# Antibody Fv variants against Hfq

The target is the RNA-binding protein Hfq from Alphaproteobacteria: MDSHNVQDVFLSHLHTKRTPVTVFLMNGIRLLGTIDSFDKFSLVLRRDRHSQIVYKHTISTIVPLTVVQLFERQGSPQQGRTLSLRS

Starting Fv, heavy (HC) and light (LC) chains, each numbered sequentially: VH: QVQLQESGPGLVKPSETLSVTCTVSGGSISSALTSWGWIRQPPGKGLEWIGSIYNTRKPNYNPSLKSRVTISVDTSKNQFSLKLSSVTAADTAVYYCARGVYVDSDYPFIIISSGFAHWGQGTLVTVSS VL: DIQMTQSPSTLSASVGDSVTITCRASQSISNNLAWYQQKPGKAPKLLIYKASSLQSGVPSRFSGSGSGTEFTLTISSLQPDDFATYYCQQLYGYPYTFGQGTKLEIK

All structures and effects on binding described here come from computation, not experiment.

1. The first variant is HC L33M + HC Y54K + LC S56T. HC L33 lies against Hfq L32, L65 and L83, HC Y54 hydrogen-bonds to Hfq T22 and covers F24 and V63, and LC S56 has no stable contact. The combination is predicted to weaken binding sharply and yields no reliable pose. A lysine probably suits this largely nonpolar patch poorly, although the mutations are not separated.

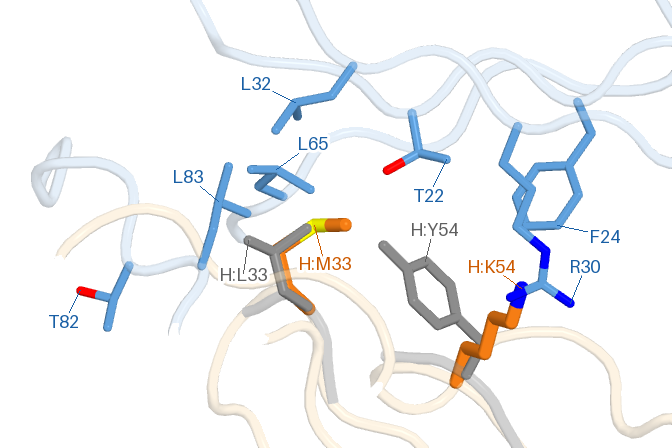
HC L33M + HC Y54K overlaid on the earlier pose near Hfq T22, F24, L32 and L65, with old side chains gray, new ones orange and target residues blue. Each close-up shows one of several predicted models, with close polar atoms joined by dashes; the text goes by what most predictions agree on, which may be fewer bonds.

2. HC A32M + HC Y102R + LC Y94Q changes an alanine touching Hfq L65 and two tyrosines that hydrogen-bond to Hfq R30. Binding is predicted to weaken greatly, and the complex cannot be modelled with confidence. Placing an arginine beside Hfq R30 while removing both tyrosines is a plausible cause.

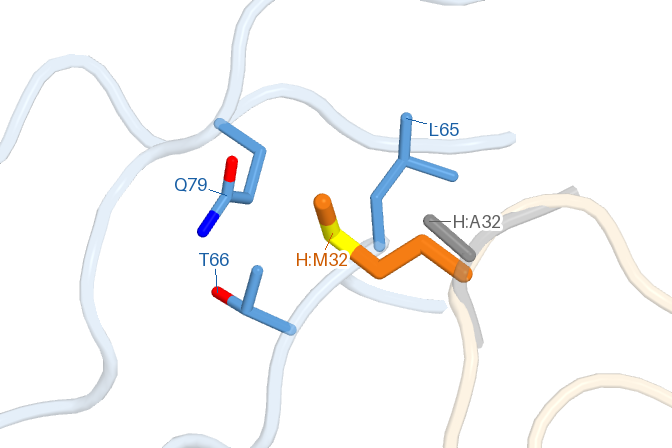
HC A32M overlaid on the earlier pose, near Hfq L65, T66 and Q79.

3. In HC P108T + HC I111E + LC Y96D, the proline only grazes Hfq Q52. HC I111 pairs backbone to backbone with Hfq R30 and contacts the R30 and L32 side chains, while LC Y96 hydrogen-bonds to R30. This variant is predicted to weaken binding severely, leaving no dependable pose. Acids might seem to suit an arginine, but glutamate likely sacrifices the isoleucine's nonpolar fit.

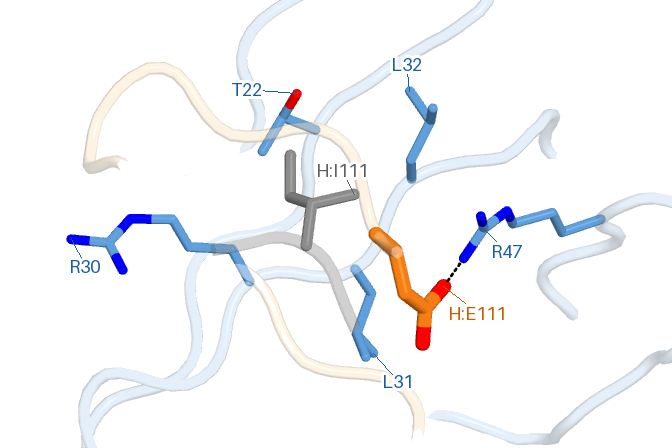
HC I111E with Hfq R30, L31 and L32.

4. HC L33N + HC F109Y alters the leucine beside Hfq L32 and L65 and a central CDR-H3 residue. HC F109 sits among Hfq L31, L45, R46, R47, H50, S51 and Q52, and its backbone hydrogen-bonds to that of Hfq L32. The pair is predicted to weaken binding markedly, and no trustworthy pose emerges. Both mutations add polar groups where nonpolar side chains were fitted, which may be costly.

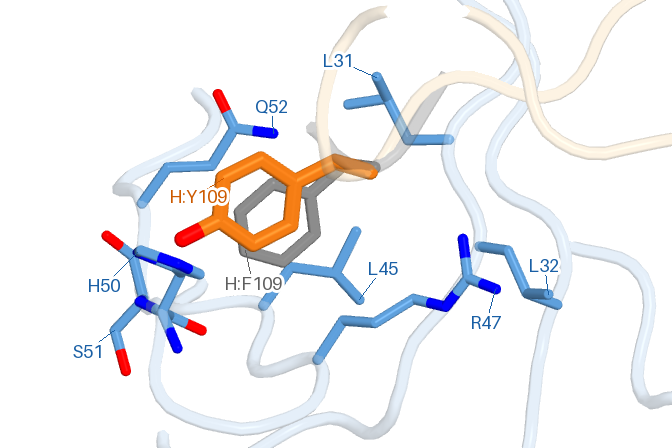
HC F109Y with Hfq L31, L45, R47, H50 and Q52.

5. HC A117L + LC Y49F changes a CDR-H3 residue and a framework residue, neither in steady contact with Hfq. Predicted binding is essentially unchanged, and the starting design remains the running best. Neither new residue engages the target. The pose shifts and drops the hydrogen bonds from HC N55 to Hfq P64 and from LC Y96 to Hfq R30, suggesting that their loss can be absorbed.

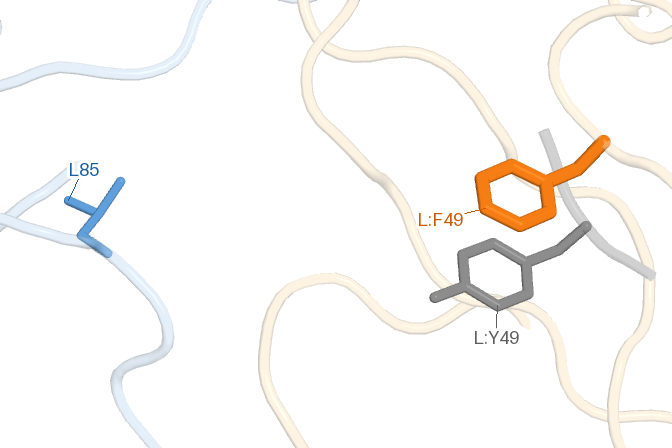
LC Y49F near Hfq L85.

6. HC F109H + HC I111Q replaces the two CDR-H3 residues whose backbones pair with Hfq L32 and R30. The variant is predicted to weaken binding substantially, and its placement is uncertain. Both new residues can still form backbone hydrogen bonds, so the loss of hydrophobic side chains is the likelier explanation.

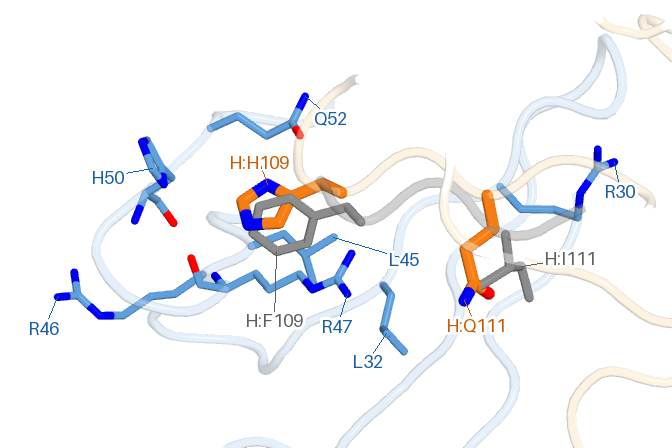
HC F109H + HC I111Q with Hfq R30, L32, L45, R47 and Q52.

7. HC S35D + HC A117S alters positions in CDR-H1 and CDR-H3 that have no persistent target contact. Together they are predicted to strengthen binding, and the variant becomes the running best. The pose shifts, but neither new side chain holds a contact with Hfq, so the contacts do not explain the gain.

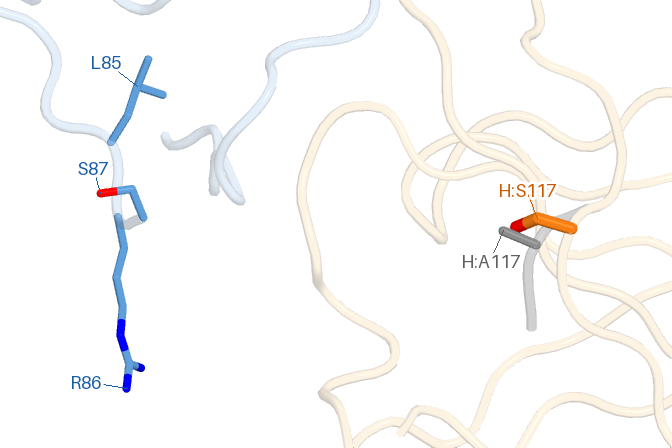
HC A117S near Hfq L85, R86 and S87.

8. HC Y54F + HC S113P removes the hydroxyl bonded to Hfq T22 and replaces a CDR-H3 serine that has no steady contact. This is predicted to weaken binding and is not kept. HC F54 still touches Hfq T22 and F24, but no longer V63. In the shifted pose, HC R57 trades a hydrogen bond to the Hfq P64 backbone for contact with F24, HC K58 leaves Hfq F24 and T61, and HC A32 meets Hfq L65. The proline may distort CDR-H3, though its effect is not isolated.

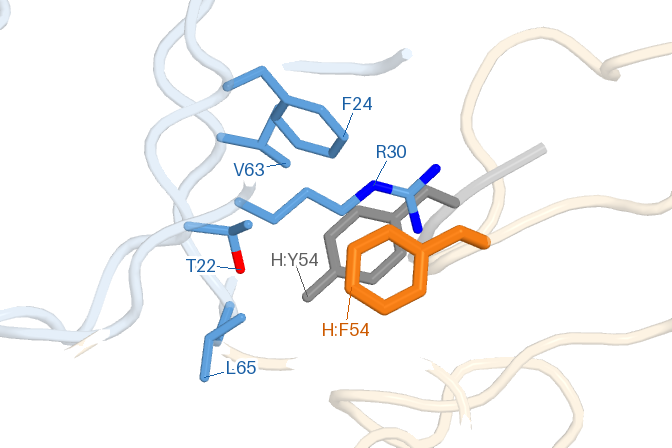
HC Y54F with Hfq T22, F24 and V63.

9. HC F109P + LC Y94F replaces the ring between Hfq L31 and Q52 and a tyrosine that now only brushes Hfq F24. The mutations are predicted to weaken binding drastically, and no credible pose results. Proline lacks both the aromatic ring and the backbone NH, so it probably disrupts the packing as well as the pairing with Hfq L32.

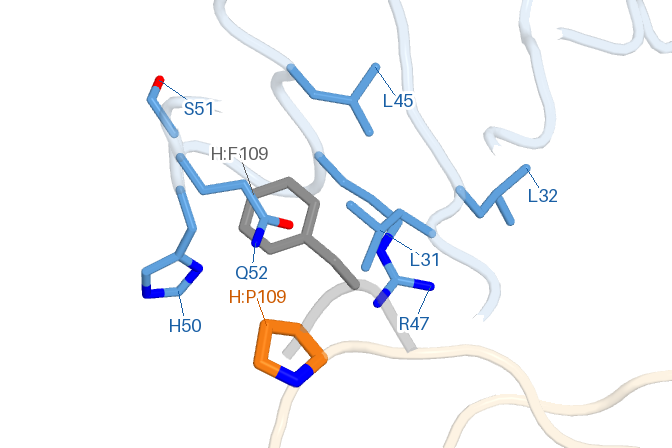
HC F109P with Hfq L31, L32, L45 and Q52.

10. HC K58F + HC I112V changes a lysine resting on Hfq F24 and T61 and an isoleucine in marginal contact with Hfq R30. Binding is predicted to stay about the same, so the running best stands. HC F58 keeps the lysine's contacts and adds Hfq V63, while HC V112 loses touch with the target. Either both positions are tolerant or the effects cancel.

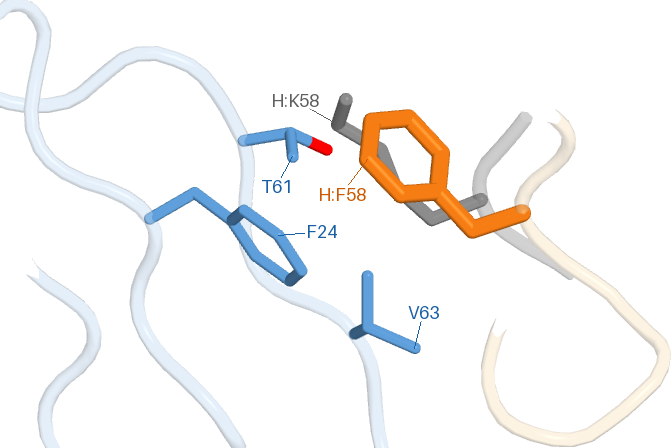
HC K58F with Hfq F24, T61 and V63.

11. HC Y54F + HC R57A + HC D104Y changes residues with polar links to Hfq: hydrogen bonds to T22 and the P64 backbone, and a salt bridge to R47, respectively. The variant is predicted to strengthen binding and is carried forward. HC F54 retains contact with Hfq T22, F24 and V63, and HC A57 just reaches V63. HC Y104 lies against Hfq L32 and R47 and hydrogen-bonds to the L32 backbone. HC P108 gains a backbone hydrogen bond to Hfq R47 and contact with H50, and HC A32 meets Hfq L65. A closer fit of CDR-H3 may outweigh the lost polar links, but no single mutation can be credited.

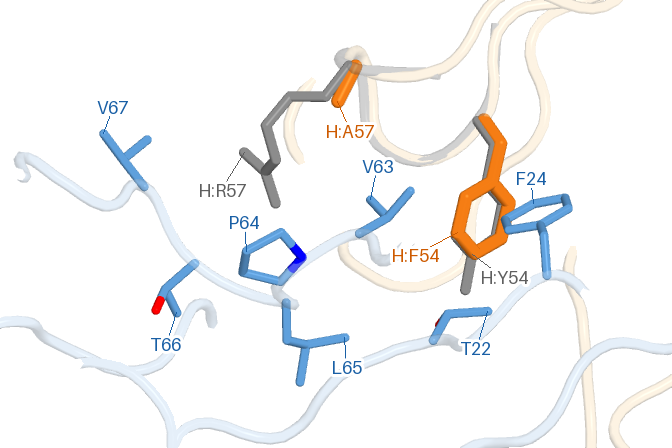
HC Y54F + HC R57A with Hfq T22, F24, V63 and P64.

12. HC P108A + HC F109N + LC Y96N replaces the proline beside Hfq R47 and H50, the neighboring phenylalanine, and the tyrosine bonded to Hfq R30. The set is predicted to weaken binding heavily, with no well-defined complex. A small polar asparagine probably cannot fill the space that HC F109 occupies.

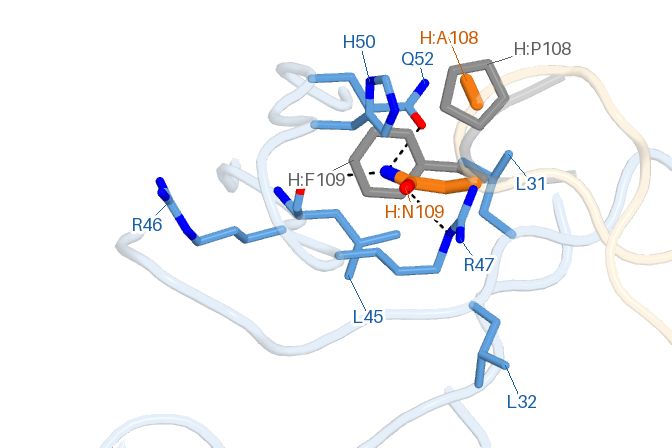
HC P108A + HC F109N with Hfq L31, L45, R47, H50 and Q52.

13. In HC Y102E + HC I110L + LC Y96V, both tyrosines contact Hfq R30 and the isoleucine lies against Hfq I29. Binding is predicted to weaken considerably. HC E102 forms a salt bridge with R30, but LC V96 loses contact and HC L110 only skims Hfq I29, R30 and L31. LC Y92 and LC Y94 gain contacts with Hfq I29 and F24, while HC A32, F54 and P108 lose links to Hfq L65, V63 and R47. The new charge pair apparently cannot make up for the looser fit.

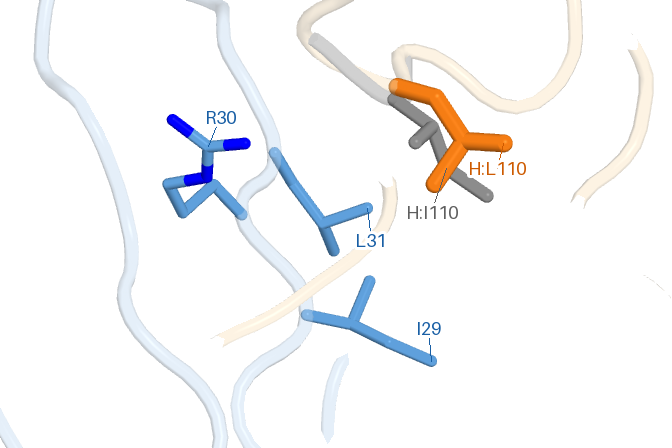
HC I110L with Hfq I29, R30 and L31.

14. HC S30D + HC I111R changes a CDR-H1 serine with no lasting contact and the isoleucine against Hfq R30 and L32. The pair is predicted to weaken binding sharply, and the pose is unreliable. Arginine could be repelled by Hfq R30, but variants with glutamate or glutamine here fare similarly, which points to a need for a nonpolar side chain.

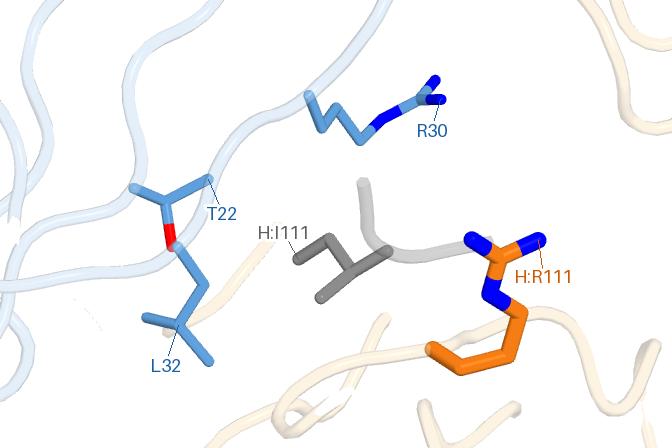
HC I111R overlaid on the earlier pose, with Hfq T22, R30 and L32.

15. HC S30T + HC Y107D alters that same serine and a CDR-H3 tyrosine that lightly touches Hfq R47. These mutations are predicted to strengthen binding, giving a new running best. HC T30 makes no steady contact, and HC D107 also only grazes R47. Attraction between the acid and nearby arginines is possible, but the contacts do not account for the gain.

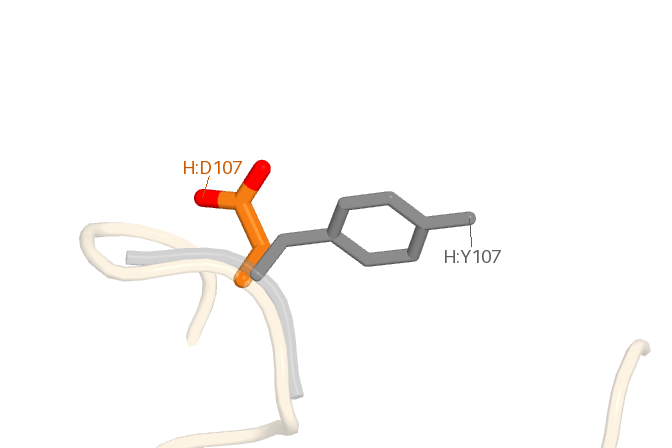
HC Y107D, with no Hfq residue close enough to be drawn.

16. HC Y102I + HC F109V replaces the rings lying against Hfq R30 and between Hfq L31 and Q52. This is predicted to weaken binding greatly. HC I102 scarcely reaches R30. HC V109 keeps the backbone bond to Hfq L32 and contact with L31 and Q52, but loses L45, R46, R47, H50 and S51. The pose shifts, adding a salt bridge from HC D35 to Hfq R30 and breaking the bond from HC N55 to Hfq P64. Hydrophobicity without the ring's size and shape seems insufficient.

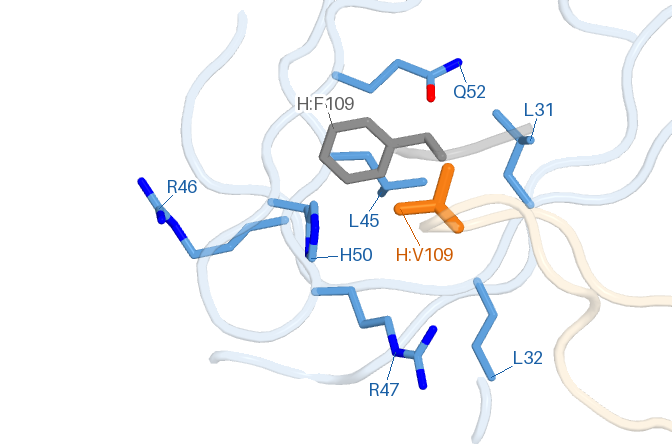
HC F109V with Hfq L31, L32, L45, R47 and Q52.

17. HC A32W + HC N55Y + HC I110L changes the alanine at Hfq L65, the asparagine bonded to the Hfq P64 and L65 backbone, and the isoleucine at Hfq I29. The variant is predicted to weaken binding and is set aside. HC W32 spreads over Hfq P20, V21, L32, V63, P64 and L65, but HC Y55 disengages and HC L110 again makes only glancing contact. HC L33 loses Hfq L65, and HC K58 loses Hfq F24 and T61. The tryptophan may win its contacts by displacing its neighbors.

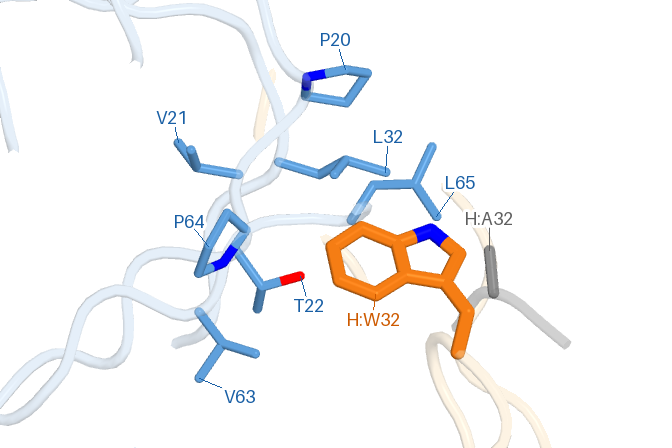
HC A32W with Hfq P20, V21, L32, V63, P64 and L65.

18. HC L33Y + HC Y104Q replaces the leucine against Hfq L32 and L65 and the tyrosine spanning Hfq L32 and R47. Binding is predicted to weaken markedly. HC Y33 keeps the leucine's contacts, whereas HC Q104 hydrogen-bonds to R47 but leaves L32. LC Y94 gains contact with Hfq F24, while HC A32 and HC N55 lose their hold on the Hfq P64–L65 segment. Lost packing at HC 104 and crowding at HC 33 could both contribute.

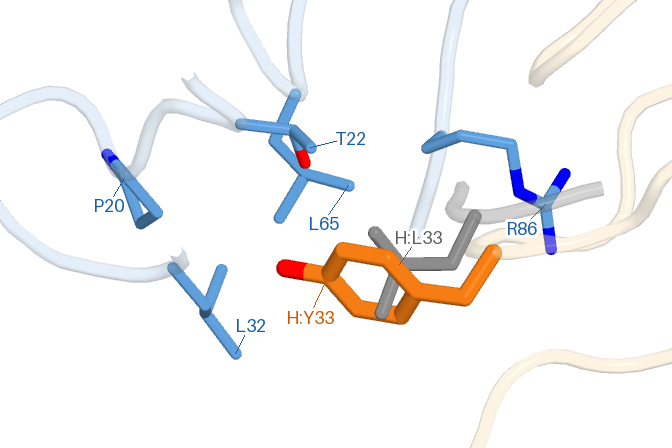
HC L33Y with Hfq P20, T22, L32 and L65.

The best design overall is variant 15, carrying HC S30T + S35D + Y54F + R57A + D104Y + Y107D + A117S with an unchanged LC. It has a confidently modelled interface and is predicted to bind far more strongly than the starting design.

Final sequences: VH: QVQLQESGPGLVKPSETLSVTCTVSGGSITSALTDWGWIRQPPGKGLEWIGSIFNTAKPNYNPSLKSRVTISVDTSKNQFSLKLSSVTAADTAVYYCARGVYVYSDDPFIIISSGFSHWGQGTLVTVSS VL: DIQMTQSPSTLSASVGDSVTITCRASQSISNNLAWYQQKPGKAPKLLIYKASSLQSGVPSRFSGSGSGTEFTLTISSLQPDDFATYYCQQLYGYPYTFGQGTKLEIK

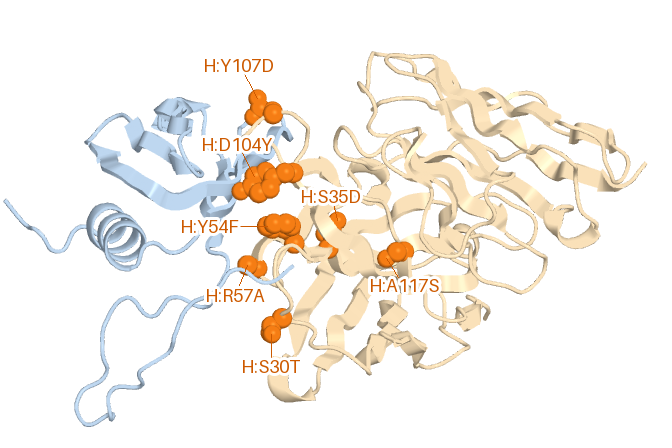
The final complex, with Hfq pale blue, the Fv pale orange and side chains that differ from the start as orange spheres.

The predictions favor a binder whose CDR-H3 pairs with the Hfq strand at R30–L32 and covers it with hydrophobic side chains. They favor phenylalanine at HC 109, among Hfq L31, L45, R47 and Q52, and isoleucines at HC 110 and 111, against Hfq I29, R30 and L32. Tyrosines suit HC 102 and LC 96 at Hfq R30, and HC 104 between Hfq L32 and R47. On the adjoining patch, the favored arrangement places HC A32 and L33 at Hfq L65, an aromatic ring at HC 54 over Hfq T22, F24 and V63, and HC N55 against the Hfq P64–L65 backbone. HC 58 appears to accept lysine or phenylalanine.

The predictions disfavor polar or charged residues at HC 111, every tested replacement of HC F109, and trading close packing for a salt bridge to Hfq R30. Because all mutations were tested in combination, these preferences for individual positions remain inferences.